Scientist: The surface this nanobody covers on bacterial ureidoglycolate hydrolase takes in the last strand of the chain, the tail after it and several neighbouring loops.

The target sequence is: MEIKVKYPTPDNFTKFGTIVVPSFKESPATFSENHNYWHNVADISQLGEEGTVGFLEIKRKEREFVLDKIERHRYALETFIPISGVGIFCLAPATPDKNVPDISSIEAFWIDGTASFFLAPGVWHWLPFTLTPEMKFVLLLKKSTVEKDLEIVDLPEKVKIVLTK

The starting nanobody is: QVQLVESGGGLVQPGGSLRLSCAASRSISDFILTGWYRQAPGKERESVASHVDDRIAEYADSVKGRFTISRDNAKNTVYLQMNSLKPEDTAVYYCTTLADGSSSLSWGQGTQVTVSS

Folding the sequences together gives this model.
């Protein structure tokens, strides 16, 4: 199975959660000659009192652009805020009534530093593939997510990621 | 299919410099990625520098400030300038590319860099 990488947009990301990109339909909440501020662009209240910040560092090793595993967190949203690097994020919509993703629903998105990814609870994802020597992220999740809320599954077939400009 | 030929490796003392070259068999403007990997004895290959499209070059933390990747589109050549070399930089260095519409890297044969007193 092959999928092509694409850029995330507010319209194409809704099934996975919220994407924060530098292109808003609404007017800024506050502004001046040298700034614009949009408030309430994503809701993280689901994290509650267990909300925490993580730091993710990915180093590029000899790793093919092939997806054969995927994971989810049923009970927590997870936010990936890029700091540096370029890579690819593979996602599938949540499947609350199944223990596997719908493999035909897997999509691949560029991580180019211009967007932050606010994954809804249960959204399937995998460790980003990096094109640069390293990638770094600030993560928002629950304190218990890694230890108590992690499901990893093998895909029934390999998904080859085709990179396009 | 692209062929990549590295050159410029050799033996150098700590604190020295080398410039690696990689000649590509087709236009490097066609690639999503051009970059350099290295493999030290008994270790996995690791990326040390890359260009993705027209973006600013990115580097591994271990080589930042010492290594510079560049390219000459007219000559279809990618370069790696390595300054302030350390013994831990000793490795085989590989040029890599990723073509538009591809899912895998193309690799050169590699060039040995040895940093030793």
């Amino acid at each position: 199975m092959e999928i092509k990488v694409k850029y995330p947009t507010p319209d194409n990301f809704t099934k996975f959660g919220t994407i924060v990109v530098p292109s808003f339909k609404e007017s800024p909440a506050t502004f001046s000659e040298n700034h614009n501020y949009w408030h309430n662009v994503a809701d993280i209240s689901q994290l509650g009192e267990e909300g925490t910040v993580g730091f993710l560092e990915i180093k590029r090793k000899e790793r093919e652009f092939v997806l054969d595993k995927i994971e989810r967190h049923r009970y927590a949203l997870e936010t990936f805020i890029p700091i540096s690097g370029v890579g690819i994020f593979c996602l599938a919509p949540a499947t609350p009534d199944k223990n596997v993703p719908d493999i035909s629903s897997i999509e691949a998105f560029w991580i180019d530093g211009t967007a932050s990814f606010f994954l809804a609870p249960g959204v399937w994802h995998w460790l980003p593939f990096t094109l640069t020597p390293e990638m770094k992220f600030v993560l928002l999740l629950k304190k218990s997510t890694v230890e108590k809320d992690l499901e990893i599954v093998d895909l029934p077939e390999k998904v080859k990621i085709v990179l396009t400009k | 299919q692209v062929q990549l030929v590295e050159s410029g490796g050799g033996l150098v003392q700590p604190g020295g410099s080398l410039r690696l070259s990689c000649a590509a068999s087709r236009s490097i403007s066609d690639f999503i990625l051009t970059g350099w990997y290295r493999q030290a004895p008994g270790k996995e290959r690791e990326s040390v520098a890359s260009h993705v499209d027209d973006r600013i070059a990115e580097y591994a933390d271990s080589v930042k400030g010492r290594f510079t990747i560049s390219r000459d589109n007219a000559k279809n050549t990618v370069y790696l300038q390595m300054n302030s070399l350390k013994p831990e930089d000793t490795a085989v260095y590989y040029c890599t590319t990723l073509a538009d519409g591809s899912s895998s890297l193309s690799w050169g044969q590699g060039t040995q860099v040895t940093v030793s007193s």

How do they meet?

Colleague: Every contact and outcome here reflects a computed structure, with nothing measured in a laboratory. Numbering runs sequentially along each chain, without an antibody scheme. The binder's I32, L33, V52 and L98 cover hydrophobic target residues: F65, V86, L131 and L163. In CDR3, G101 and S102 form backbone hydrogen bonds with target L163. From the framework, Y37 and S47 lie against target R60, and R45 makes a salt bridge with target E62.

Scientist: Taking that as the parent sequence, what does S102K in CDR3 do?

Colleague: It is predicted to be harmless but brings no gain, so the parent stays. Lysine makes the same backbone hydrogen bond to target L163 as serine. A bond between main chains needs no particular side chain, which probably explains the tolerance.

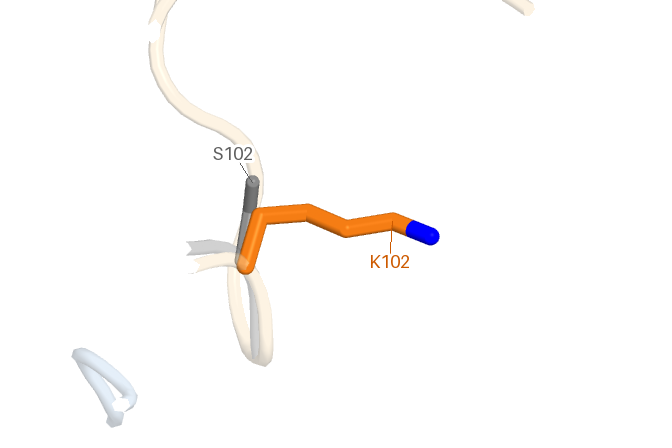
S102K is shown with the old side chain gray and the new one orange; target residues, blue in close-ups, are too distant to appear here. Here and below, any dashes link polar atoms that lie close in one sampled model; some don't hold up in repeat predictions, and the text doesn't count them.

Scientist: And A57P, in CDR2?

Colleague: Predicted affinity rises, and this variant becomes the parent sequence. Neither alanine nor proline keeps a steady contact with the target. Elsewhere, binder S104 settles against target E64, while binder V52 leaves target V86. Proline restricts the backbone and might favor a useful CDR2 shape, but the contacts offer no direct explanation.

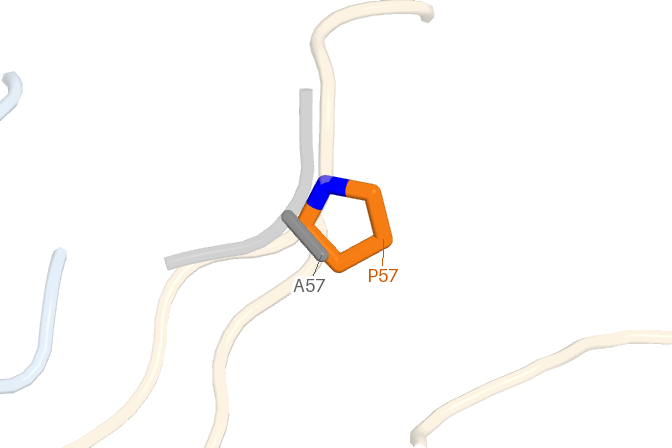
A57P is shown, with no target residue near enough to draw.

Scientist: What about I32L+R55Y, in CDR1 and CDR2?

Colleague: That is a poorer predicted binder, and it is set aside. Binder I32 rests against target L163, T164 and K165; leucine gives up T164 and reaches W110. At binder position 55, tyrosine keeps arginine's contact with target V86, lies against D112 and hydrogen bonds to Y7 and D112. Extra contacts evidently don't guarantee a gain. Isoleucine's shape may suit the target's tail better, though either substitution could be responsible.

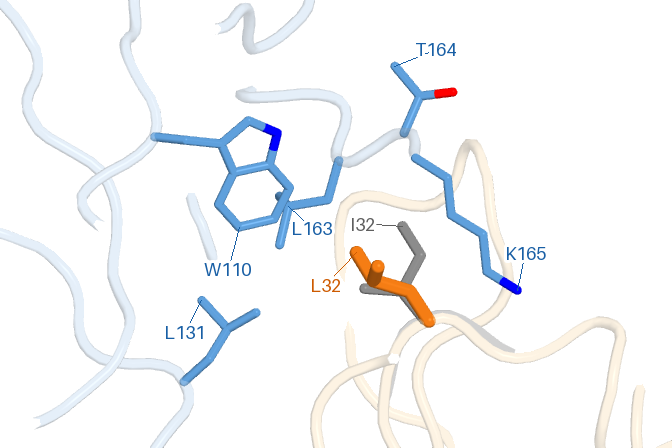
I32L is shown with target W110, L131, L163, T164 and K165.

Scientist: How does D53L+R55G fare, both in CDR2?

Colleague: It ranks level with the parent, which is retained. Binder D53 has a salt bridge to target K165, and leucine trades that for nonpolar contact with K165 and W110. Glycine removes the contact of binder R55 with target V86, although binder V52 returns there. Either the charged side chains contribute little, or gains and losses cancel.

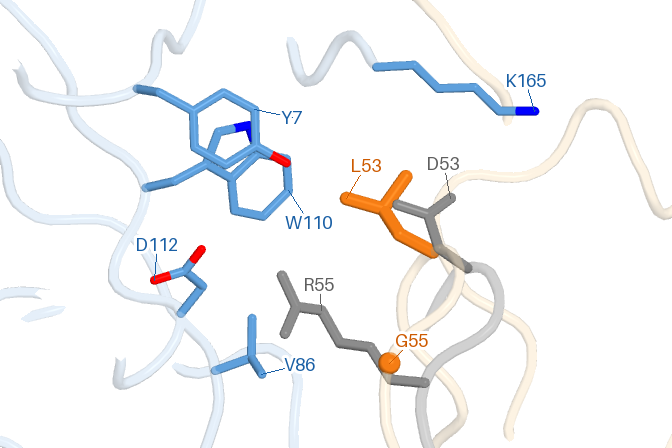
D53L+R55G is shown with target Y7, V86, W110, D112 and K165.

Scientist: Suppose CDR1 and CDR3 change together, with I32V+D100Y?

Colleague: The variant is predicted to bind more weakly and is dropped. The smaller valine keeps target L163 and picks up W110, but loses T164 and K165. Tyrosine leans on T164 and K165, without aspartate's hydrogen bond to the K165 backbone. The bond from binder S102 to target L163 also disappears. A loosened hold on the target's end is plausible, with neither substitution isolated.

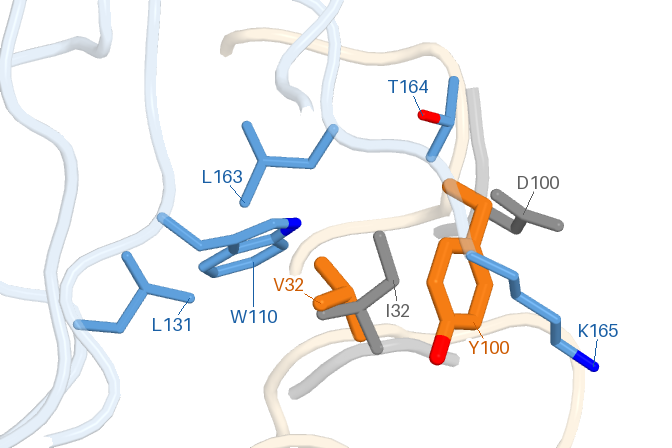
I32V+D100Y is shown with target W110, L131, L163, T164 and K165.

Scientist: What happens with A99E in CDR3?

Colleague: Predicted affinity holds steady, and alanine stays. Both residues only graze target L163, so the added charge seems to have little to act on. Binder F31 gains a hydrogen bond from its backbone to target K165, without evident benefit.

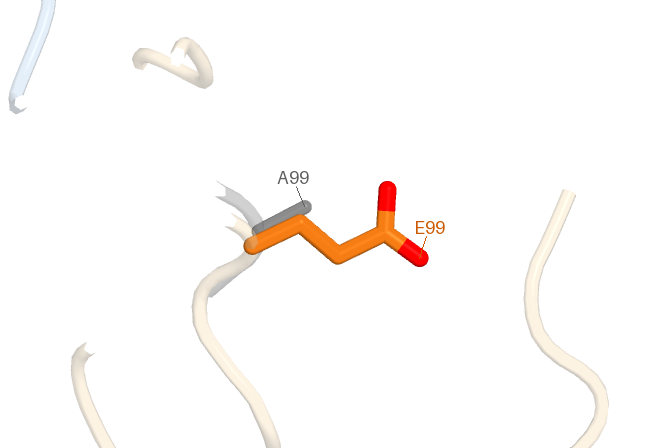
A99E appears with no target residue in drawing range.

Scientist: And I28L+I56S, in CDR1 and CDR2?

Colleague: This pair ranks higher and joins A57P in the parent sequence. Neither position has a lasting target contact before or after. Elsewhere, binder D100 now lies against target K165, and framework W107 against target E62. The effect may come indirectly through loop positioning, and I can't assign it to one substitution.

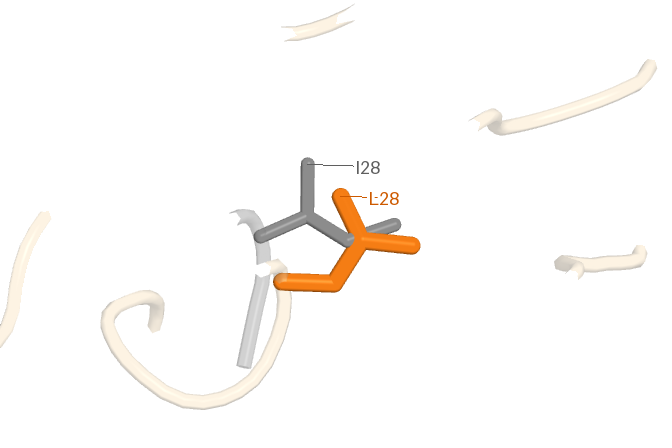
I28L is shown, with no target residue close enough to include.

Scientist: What does S29D do in CDR1?

Colleague: It is predicted to be neutral, so serine remains. Either residue hydrogen bonds to target K165 through its own backbone. An acid near a lysine might suggest a salt bridge, but none appears.

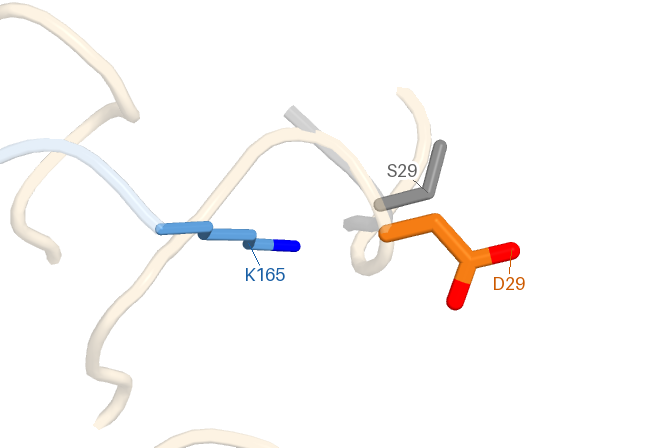
S29D is shown beside target K165.

Scientist: How about S29N+G101L, in CDR1 and CDR3?

Colleague: Predicted affinity falls sharply, and the parent stands. Asparagine loses the backbone bond to target K165. Leucine reaches target F65, I88, I161, V162 and L163, but glycine's backbone bond to L163 is gone. Binder I32 also lets go of target T164 and K165. Leucine suits those hydrophobic neighbours chemically, yet making room for it may disrupt the backbone pairing. S29N could share the blame.

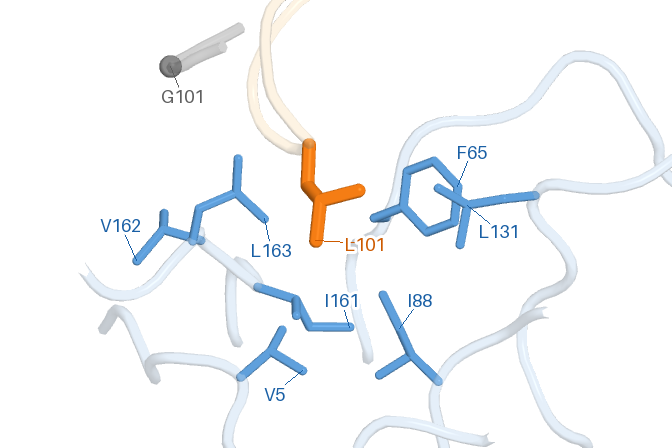
G101L is shown with the old binder laid onto the new pose, among target V5, F65, I88, L131, I161, V162 and L163.

Scientist: What comes of D53V+A99L, in CDR2 and CDR3?

Colleague: It is predicted to bind more tightly, and both substitutions enter the parent sequence. In the outgoing parent, binder D53 only brushes target K165, whereas valine sits against it. Leucine at 99, like alanine, scarcely reaches target L163. Binder S50 gains contact with target P133, while binder I32 loses K165. Lysine's long hydrocarbon stem could suit valine, but A99L may contribute indirectly, and the earlier pair containing D53L brings no gain.

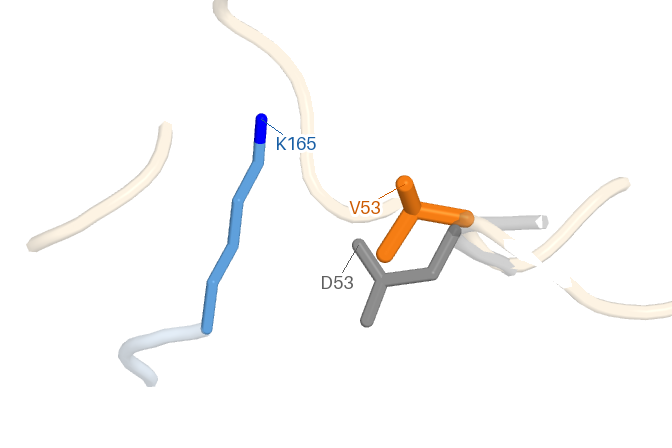
D53V is shown next to target K165.

Scientist: From there, what about F31I+V53R, in CDR1 and CDR2?

Colleague: That ranks lower and is not kept. Binder F31's faint contact with target K165 vanishes with isoleucine, and arginine only skims the lysine that valine rests against. Binder S29 and S47 lose their backbone bonds to target K165 and R60, respectively. Repulsion between arginine and lysine is a reasonable guess, though removing the aromatic ring may matter too.

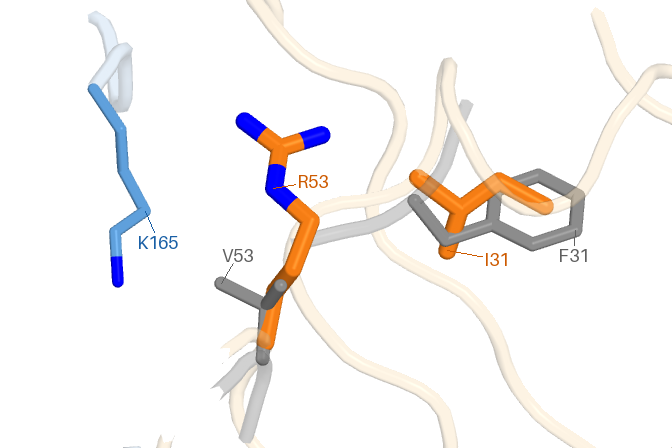
F31I+V53R is shown with target K165.

Scientist: And R55H alone, in CDR2?

Colleague: The ranking is essentially unchanged, so arginine stays. Arginine touches target V86 and hydrogen bonds to the D112 backbone; histidine lies against both without that bond. This suggests that neither the bond nor a full positive charge is essential here.

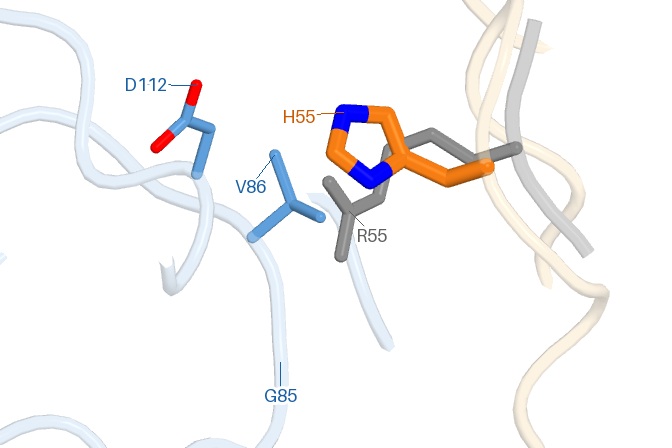
R55H is shown with target G85, V86 and D112.

Scientist: Back in CDR3, what does S102G do?

Colleague: It is an equally good predicted binder, and the parent is unchanged. The backbone bond to target L163 survives without a side chain. Binder L98 loses target F65, while binder I32 and S103 gain target K165 and K160, respectively. Together with S102K, this points to a position that works through its main chain.

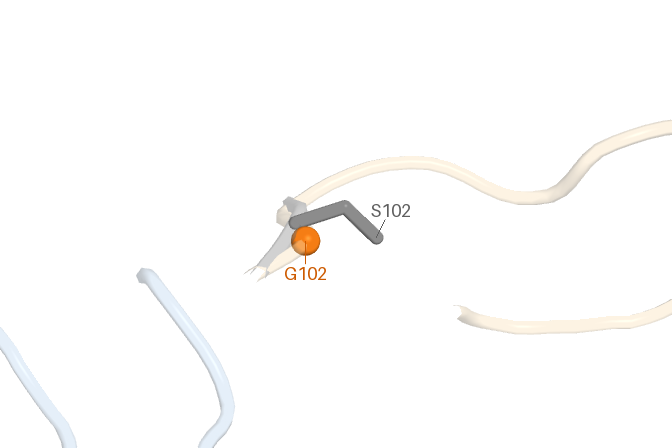
S102G is shown, with no target residue near enough to appear.

Scientist: What about L98I+G101S in the same loop?

Colleague: The pair is predicted to be harmful and is left behind. Isoleucine still meets target F65 and L163, and serine keeps glycine's backbone bond to L163, so local contacts don't explain it. Farther away, binder S47 loses its backbone bond to target R60, and binder S50 parts from target P133. The nanobody may sit a little differently, through either substitution.

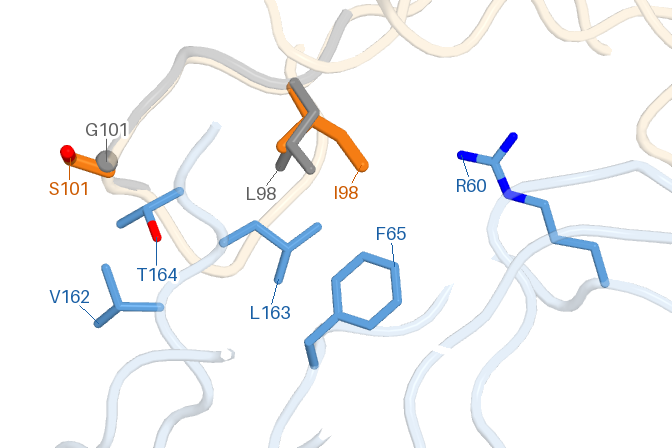
L98I+G101S is shown with target R60, F65, V162, L163 and T164.

Scientist: How does L33I+Y59F compare, in CDR1 and CDR2?

Colleague: Predicted affinity is about the same, and neither is adopted. Binder L33 is only lightly in touch with target R60 and L131 in this parent, while isoleucine fits against L131. Either ring at binder position 59 just grazes target P133, so tyrosine's hydroxyl seems to add little.

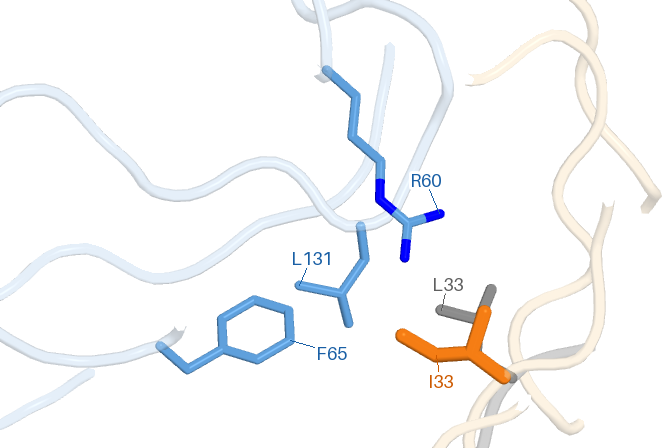
L33I is shown with target R60, F65 and L131.

Scientist: And S29K+L33W, both in CDR1?

Colleague: That is a far poorer predicted binder, so it is discarded. Lysine retains serine's backbone bond to target K165. Tryptophan presses against target R60 and L131, which leucine hardly reaches, and hydrogen bonds to the L131 backbone. However, binder S47 and S50 lose their hydrogen bonds to target R60, and binder R45 no longer lies against target E62. The large ring may disturb the arrangement around R60, though placing a lysine near K165 could also cost something.

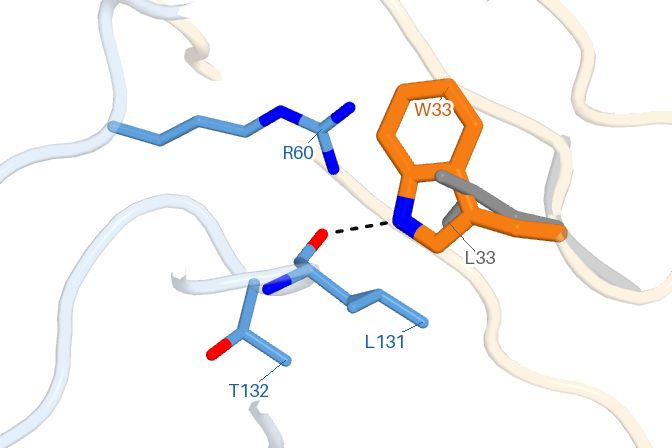
L33W is shown with target R60, L131 and T132.

Scientist: Which design comes out best overall?

Colleague: The one carrying I28L+D53V+I56S+A57P+A99L. It ranks far higher than the start, and its interface is predicted with confidence.

Its sequence is: QVQLVESGGGLVQPGGSLRLSCAASRSLSDFILTGWYRQAPGKERESVASHVVDRSPEYADSVKGRFTISRDNAKNTVYLQMNSLKPEDTAVYYCTTLLDGSSSLSWGQGTQVTVSS

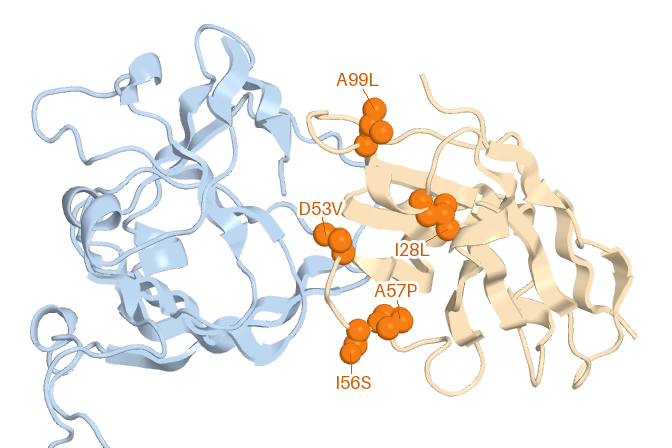
The whole final complex is shown with the target pale blue, the binder pale orange and side chains that differ from the start as orange spheres.

Scientist: So what does this target want from a binder?

Colleague: The predictions favor backbone pairing with target L163 through binder positions 101 and 102. Position 102 accepts serine, lysine or glycine, while glycine looks safest at 101. Around the target's tail, they favor isoleucine at binder position 32, a compact nonpolar valine at 53 and a hydrogen-bonding aspartate at 100. The binder's aliphatic V52 and L98 cover the hydrophobic patch of target V86, L131, F65 and L163. Beside it, binder Y37, S47 and S50 hydrogen bond to target R60, and binder R45 pairs with target E62, though no variant substitutes these.

Away from direct contact, proline at binder position 57 is predicted to help, as is I28L+I56S. The predictions argue against combinations that put bulk at binder positions 33 or 101, place a positive charge at 53, or replace I32. Those warnings come from paired substitutions, so each is tentative. Overall, they favor preserving the hydrogen bonds around target R60 and L163 over adding contacts with larger side chains.